# A minibinder interface on a Prevotella BFN domain-containing protein

The starting design was a 68-residue minibinder modelled with its third strand paired along a strand of the target, a BFN domain-containing protein from Prevotella.

Target sequence: MDKTRLIFDNATEIAGNKEIGILSLTDLDKTRQLSIVCERNVALEIDKRKSPEPVNDNLLPEVLVKLLTKNTNSIFEILITDIVDGQYKVYVFNADTLDYTPIRASDAVLLSMVADIPIFISETLMRQQSVEYTGKKTGVTVPINAISIPMLEESLKKAIDSENYEMASKLRDEINKRKKDS

Starting binder: QEEEEDEEEEVLPGPVEPDDGDPNTEVLSARVFRNKRGIVQALLLIKKDGQPYFHIFELSPEEVRRIQ

In silico complex, binder last:
Amino acid sequence: MDKTRLIFDNATEIAGNKEIGILSLTDLDKTRQLSIVCERNVALEIDKRKSPEPVNDNLLPEVLVKLLTKNTNSIFEILITDIVDGQYKVYVFNADTLDYTPIRASDAVLLSMVADIPIFISETLMRQQSVEYTGKKTGVTVPINAISIPMLEESLKKAIDSENYEMASKLRDEINKRKKDS
Amino acid sequence: QEEEEDEEEEVLPGPVEPDDGDPNTEVLSARVFRNKRGIVQALLLIKKDGQPYFHIFELSPEEVRRIQ
């Protein structure tokens, strides 16, 4: 698989939706940005680990990684391979056993930070999902195929209210696509 | 699943520009919220190069004053 190395950049929350956080990752050269929508509490746990104050090493992620590294010298990689219904499909790959273990995208970012495991994304998916990274931006940009159904539905309502029927059609198509796949 | 809105106040109906300064970015709709800590965030639906995106950024206090 042709792949691109990603690094974690920052985590943000969305006002008006206390369930949602957004994780921003970039390529090594900081030319592209990939945004991952996740549960807000996981984004907060990730953000704690970027602060100048260390987190306690007796928290579950740290304990599990310590137990793992004590019991194996395997080389792991995290691979983002697809996006389905607004959710990235992510695996922890063991390069020694060739095993793939599915993992939630937000947990993969957390694991990467705690265990120092590299994250990769397929080159095709990176090209499809990423946007230009500018050092001047303070915000995050997410394609509509990577946001939640509640956000899609609210955006559809606003597009209709503003008489933007072309955009309303695109949003409705995405919502309908997910209903078919379920 | 019903979406439960935060108790945060949705505010400020004025025009909101994206923070990237790109003249090719078209803002299709905007919502602006103030959380209980006073931070104001814009949630935009934008069109860029013919493709739709959701764009989220915090407004500075100066920007908040301008859109009131």

Binder F54 and I56 made backbone hydrogen bonds with target V142 and V140. On one side, binder L28, L45 and P52 rested against M167 in a target helix. On the other, binder E8, F33 and Q41 met the target loop around A15. All structures and binding effects here were computed, not measured, and may be mistaken.

## The paired strand and neighbouring helices

The first mutant was Y53→E + I56→K. Y53 had covered target V131 and T141 through P143, while I56 lay against V140. The mutant scored far below the start, which remained the current lead. No reliable bound arrangement emerged. Placing charges against these largely nonpolar surfaces was probably costly, though the two effects were not separated.

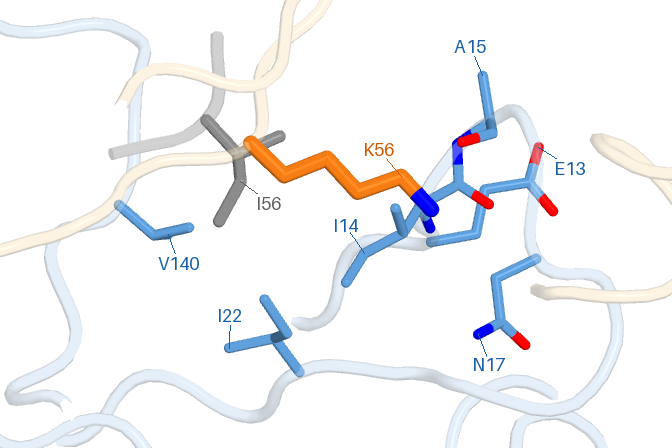
I56→K overlaid on the starting pose near target I14, I22 and V140, with the old side chain gray, the new one orange and target residues blue. Here and below, any dashes link polar atoms that lie close in one sampled model; only those that persist from model to model count as bonds in the text.

P52→T replaced a proline that touched target I144, M167 and K170. It was predicted to boost binding and became the current lead. The binder shifted, and T52 formed a backbone hydrogen bond with target I144. Proline has no backbone NH to donate, so replacing it likely let the strand pairing extend.

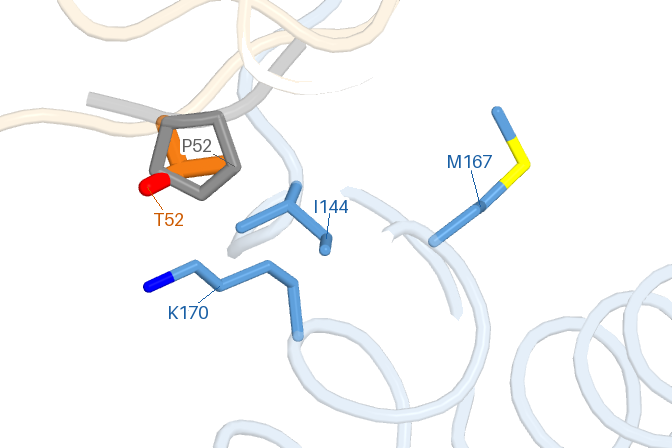
P52→T beside target I144, M167 and K170.

In L45→Q + H55→I, the leucine had contacted target M167 and K170, while the histidine had touched G139 and hydrogen-bonded to T141 and the V140 backbone. A large predicted loss followed. The binder could not be placed with confidence, perhaps because it had given up both a hydrophobic contact and side-chain hydrogen bonds.

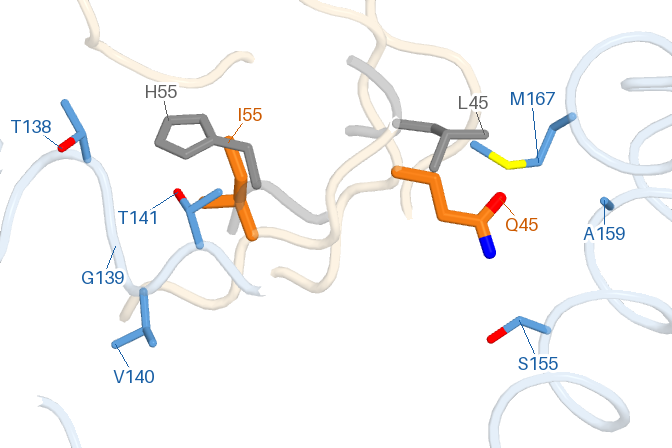
L45→Q + H55→I with target G139, V140, T141 and M167.

Q41→R + L45→W changed a glutamine hydrogen-bonded to target K18 and the same leucine by M167 and K170. The pair scored above the current lead and was carried forward. R41 found no lasting partner, but W45 reached target I144, I147, S155, M167 and L171 and hydrogen-bonded to S155. The larger ring plausibly filled this mostly hydrophobic pocket better, although neither mutation was tested alone.

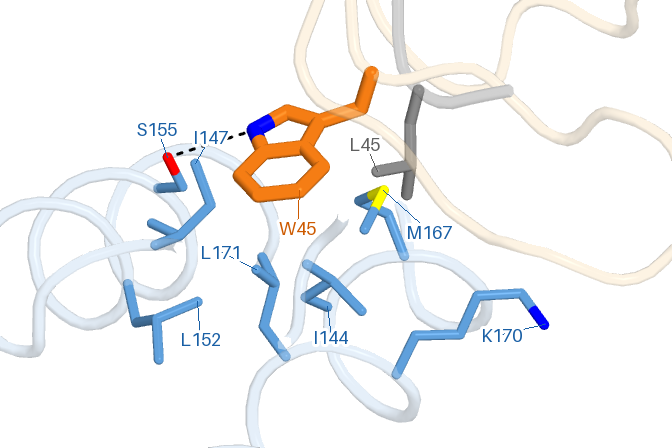
L45→W among target I144, I147, S155, M167 and L171.

## The A15 loop and the central hydrophobic surface

E8→L + L43→N altered two residues that touched target A15, with E8 also bonding to the G16 backbone. The result was a predicted gain, and this mutant became the current lead. L8 stayed against A15, and N43 hydrogen-bonded to its backbone. Binder E7 gained a salt bridge with target K18, while binder F54 and I56 reached target I14 and T12, respectively. Either mutation may have helped seat this edge.

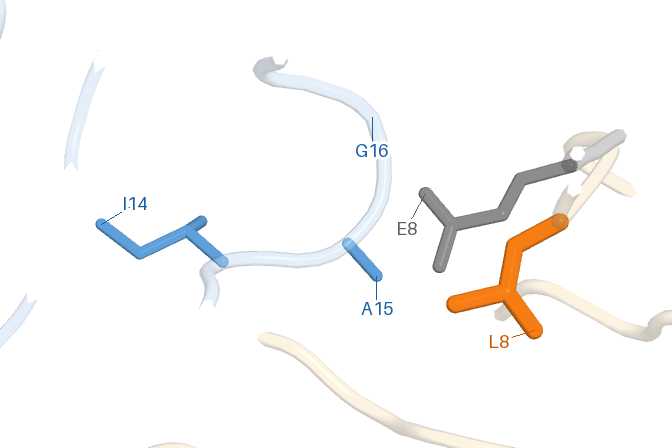
E8→L next to target I14, A15 and G16.

Next came W45→S + T52→V. The tryptophan had nestled among target I144, S155, M167 and L171, and the threonine had paired with I144. This mutant scored far below the current lead. V52 preserved the backbone bond and added packing, whereas S45 only grazed target S155, making an emptied pocket the likelier cause.

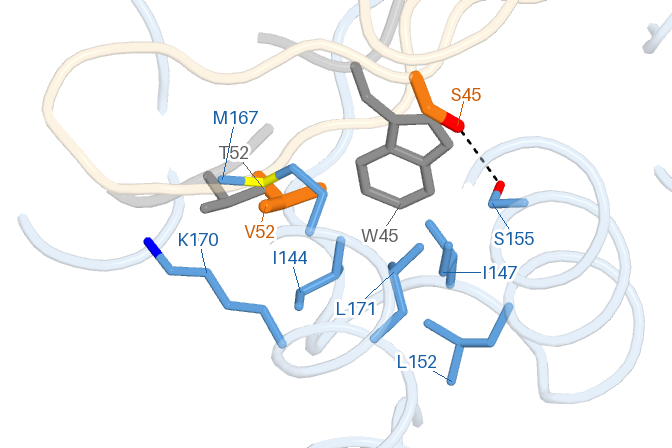
W45→S + T52→V with target I144, S155, M167, K170 and L171.

E7→L + F54→R replaced the salt-bridge partner of target K18 and a ring lying against target I14, I147 and M151. It was predicted to diminish binding greatly. L7 made no stable contact, and R54 lost I14 while keeping the other packing and the strand pairing. A charge in this hydrophobic patch was probably unfavorable, though the lost salt bridge may have contributed.

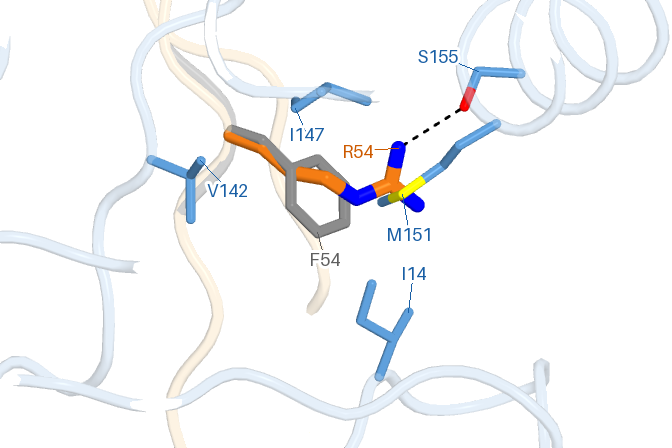
F54→R near target I14, V142, I147 and M151.

## The flanks and the I14 patch

F57→V shortened a residue that only brushed target T138 and G139. It scored below the current lead. V57 still skimmed T138, and the contacts did not explain the loss.

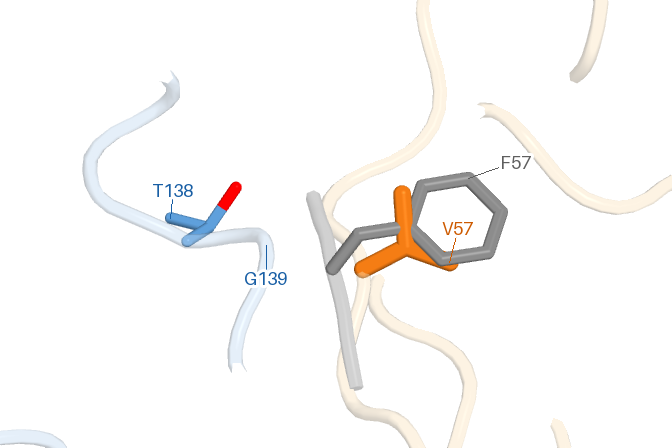
F57→V beside target T138 and G139.

E7→K + L28→A reversed the charge facing target K18 and trimmed a leucine resting on target M167 and K170. Predicted binding was essentially unchanged, and the current lead stayed. K7 had no consistent partner, and A28 kept only its backbone bond to target N164. New contacts, including a salt bridge from binder K47 to target E166, may have offset the losses.

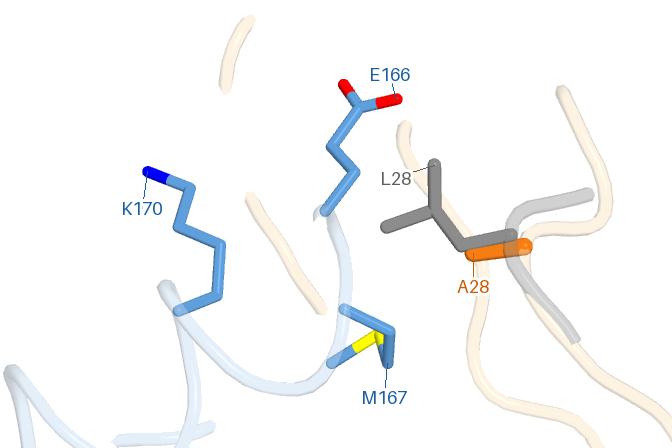
L28→A near target E166, M167 and K170.

Before F33→W + I56→H, the phenylalanine had covered target A15 and G16, and the isoleucine had touched T12 and V140. The pair brought a predicted loss. W33 hardly reached A15, and binder E7, L8 and N43 lost their contacts with that loop. H56 stayed paired with target V140 but traded T12 for I14. Poor fit of the larger ring or added polarity at 56 could have been responsible.

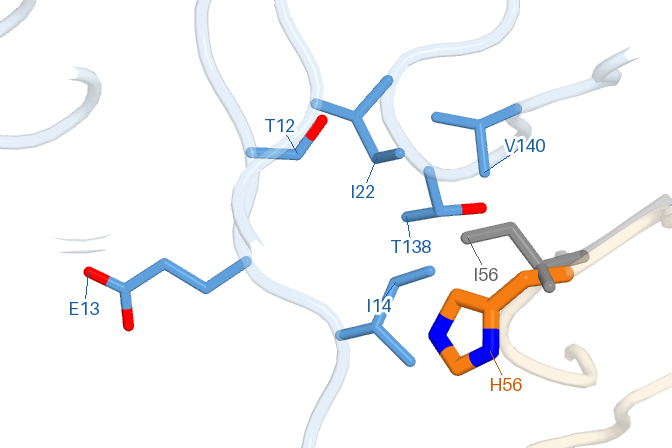
I56→H among target T12, I14 and V140.

N43→M + F54→M exchanged the asparagine bonded to the target A15 backbone and the ring contacting I14, I147 and M151. The mutant scored below the current lead. M43 could not supply that hydrogen bond, and M54 no longer touched I14. These sites seemed to need more than hydrophobicity, though either mutation might have dominated.

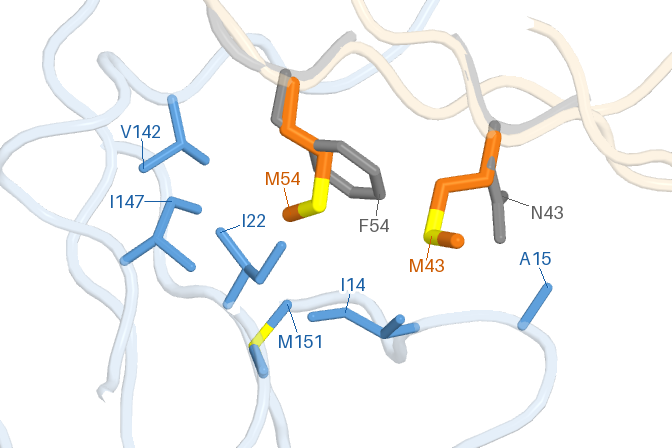
N43→M + F54→M with target I14, A15, I147 and M151.

## The charged rim

E7→N neutralized the glutamate paired with target K18. It scored about level with the current lead and was not kept. N7 made only glancing contact with K18, suggesting that the salt bridge added little, as is common for charges exposed to water.

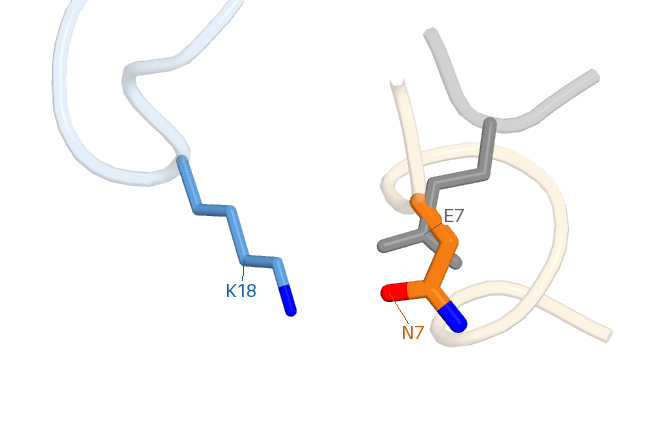
E7→N beside target K18.

E7→D + R31→E shortened that glutamate and replaced an arginine lying against the similarly charged target K158. Predicted binding held steady, so neither was retained. E31 formed a salt bridge with K158, while D7 scarcely reached K18. The effects may have cancelled, or both may have been small.

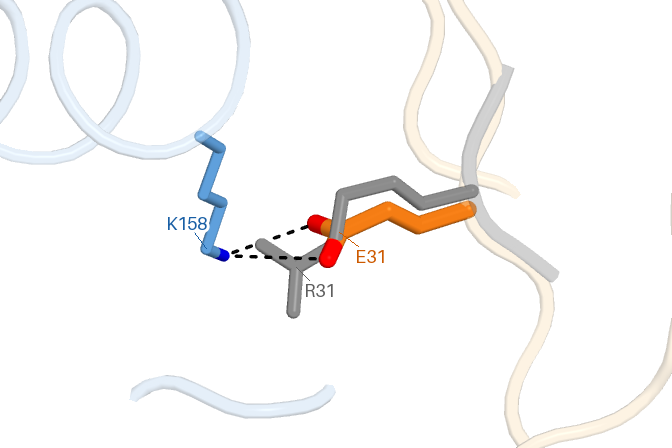
R31→E facing target K158.

## Side chains along the paired strand

Y53→L replaced the ring spanning target V131 and T141 through P143. The mutant scored on a par with the current lead, which stayed in place. L53 touched only T141 and P143, so a smaller nonpolar contact apparently sufficed.

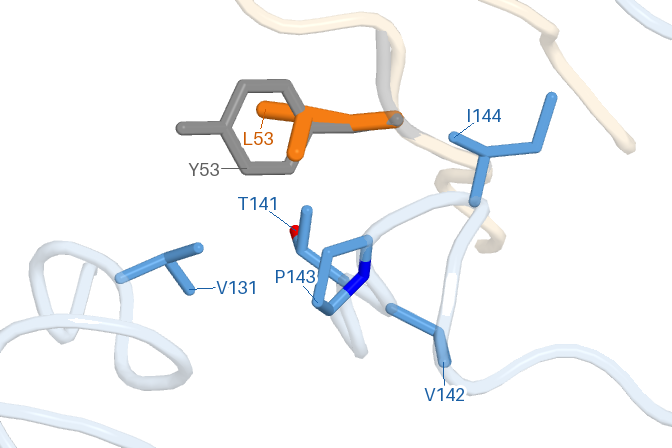
Y53→L with target V131, T141, V142 and P143.

R41→I + E58→F changed an arginine at the fringe of target E13 and A15, and a glutamate that lay against target T138 and bonded to it through its own backbone. The pair was predicted to diminish binding. I41 settled on A15 and F58 on target T12, but the T138 contacts disappeared, as did binder I56's packing against T12 and V140. The added bulk may have unsettled the end of the strand.

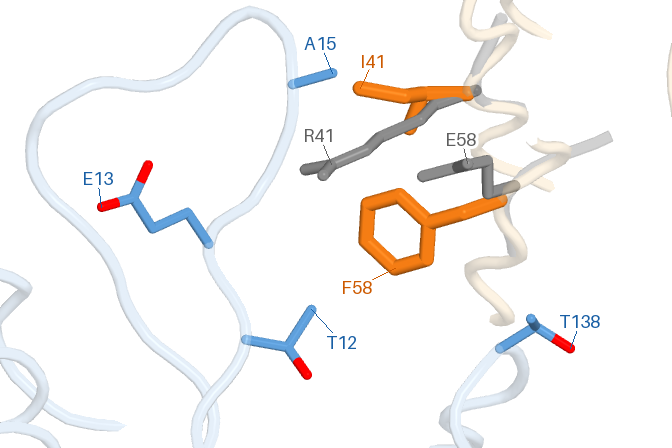
R41→I + E58→F near target T12, E13, A15 and T138.

F54→Y added a hydroxyl to the ring contacting target I14, I147 and M151. There was no appreciable predicted change, and it was not adopted. Y54 kept those contacts and the backbone bond to target V142, suggesting that either aromatic ring suited the patch.

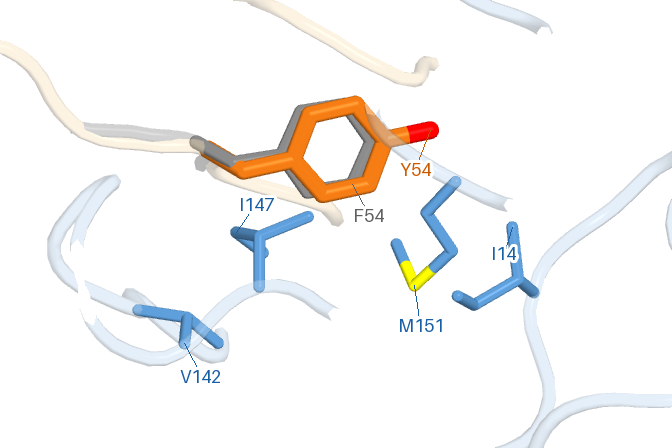
F54→Y among target I14, V142, I147 and M151.

## The whole interface

The best design overall carried E8→L + Q41→R + L43→N + L45→W + P52→T. It scored far above the start, and its interface was modelled with confidence.

Final binder: QEEEEDELEEVLPGPVEPDDGDPNTEVLSARVFRNKRGIVRANLWIKKDGQTYFHIFELSPEEVRRIQ

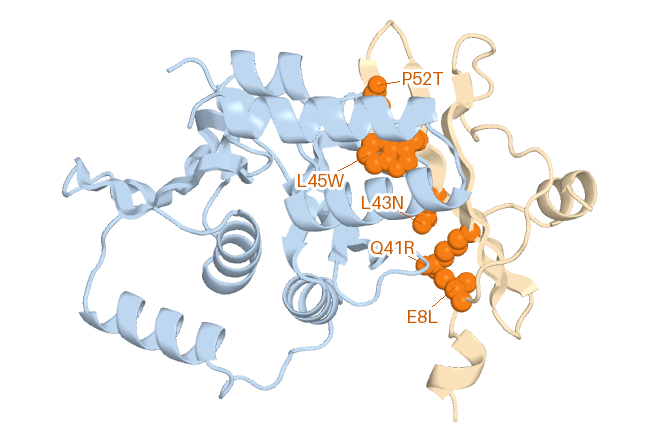
The final complex, with the target pale blue, the binder pale orange and side chains that differ from the start as orange spheres.

The predictions favored a binder strand paired with target V140, V142 and I144 through positions 56, 54 and 52, with threonine preferred to proline at 52. Along it, they favored tyrosine or leucine at 53, phenylalanine or tyrosine at 54, a hydrogen-bonding histidine at 55, a hydrophobic isoleucine at 56 and phenylalanine at 57. Beside the strand, the best models placed tryptophan at 45 in the pocket by the target helices, with phenylalanine at 33 and a small hydrogen-bond donor at 43 against the target A15 loop. Several of these preferences were inferred from paired mutations.

Changes to the charged residues at binder positions 7 and 31 appeared to matter little. The changes to avoid, as far as the paired mutants could show, were positive charges at 54 or 56, smaller polar side chains at 45, and hydrophobic replacements that sacrificed hydrogen bonds at 43, 55 or 58.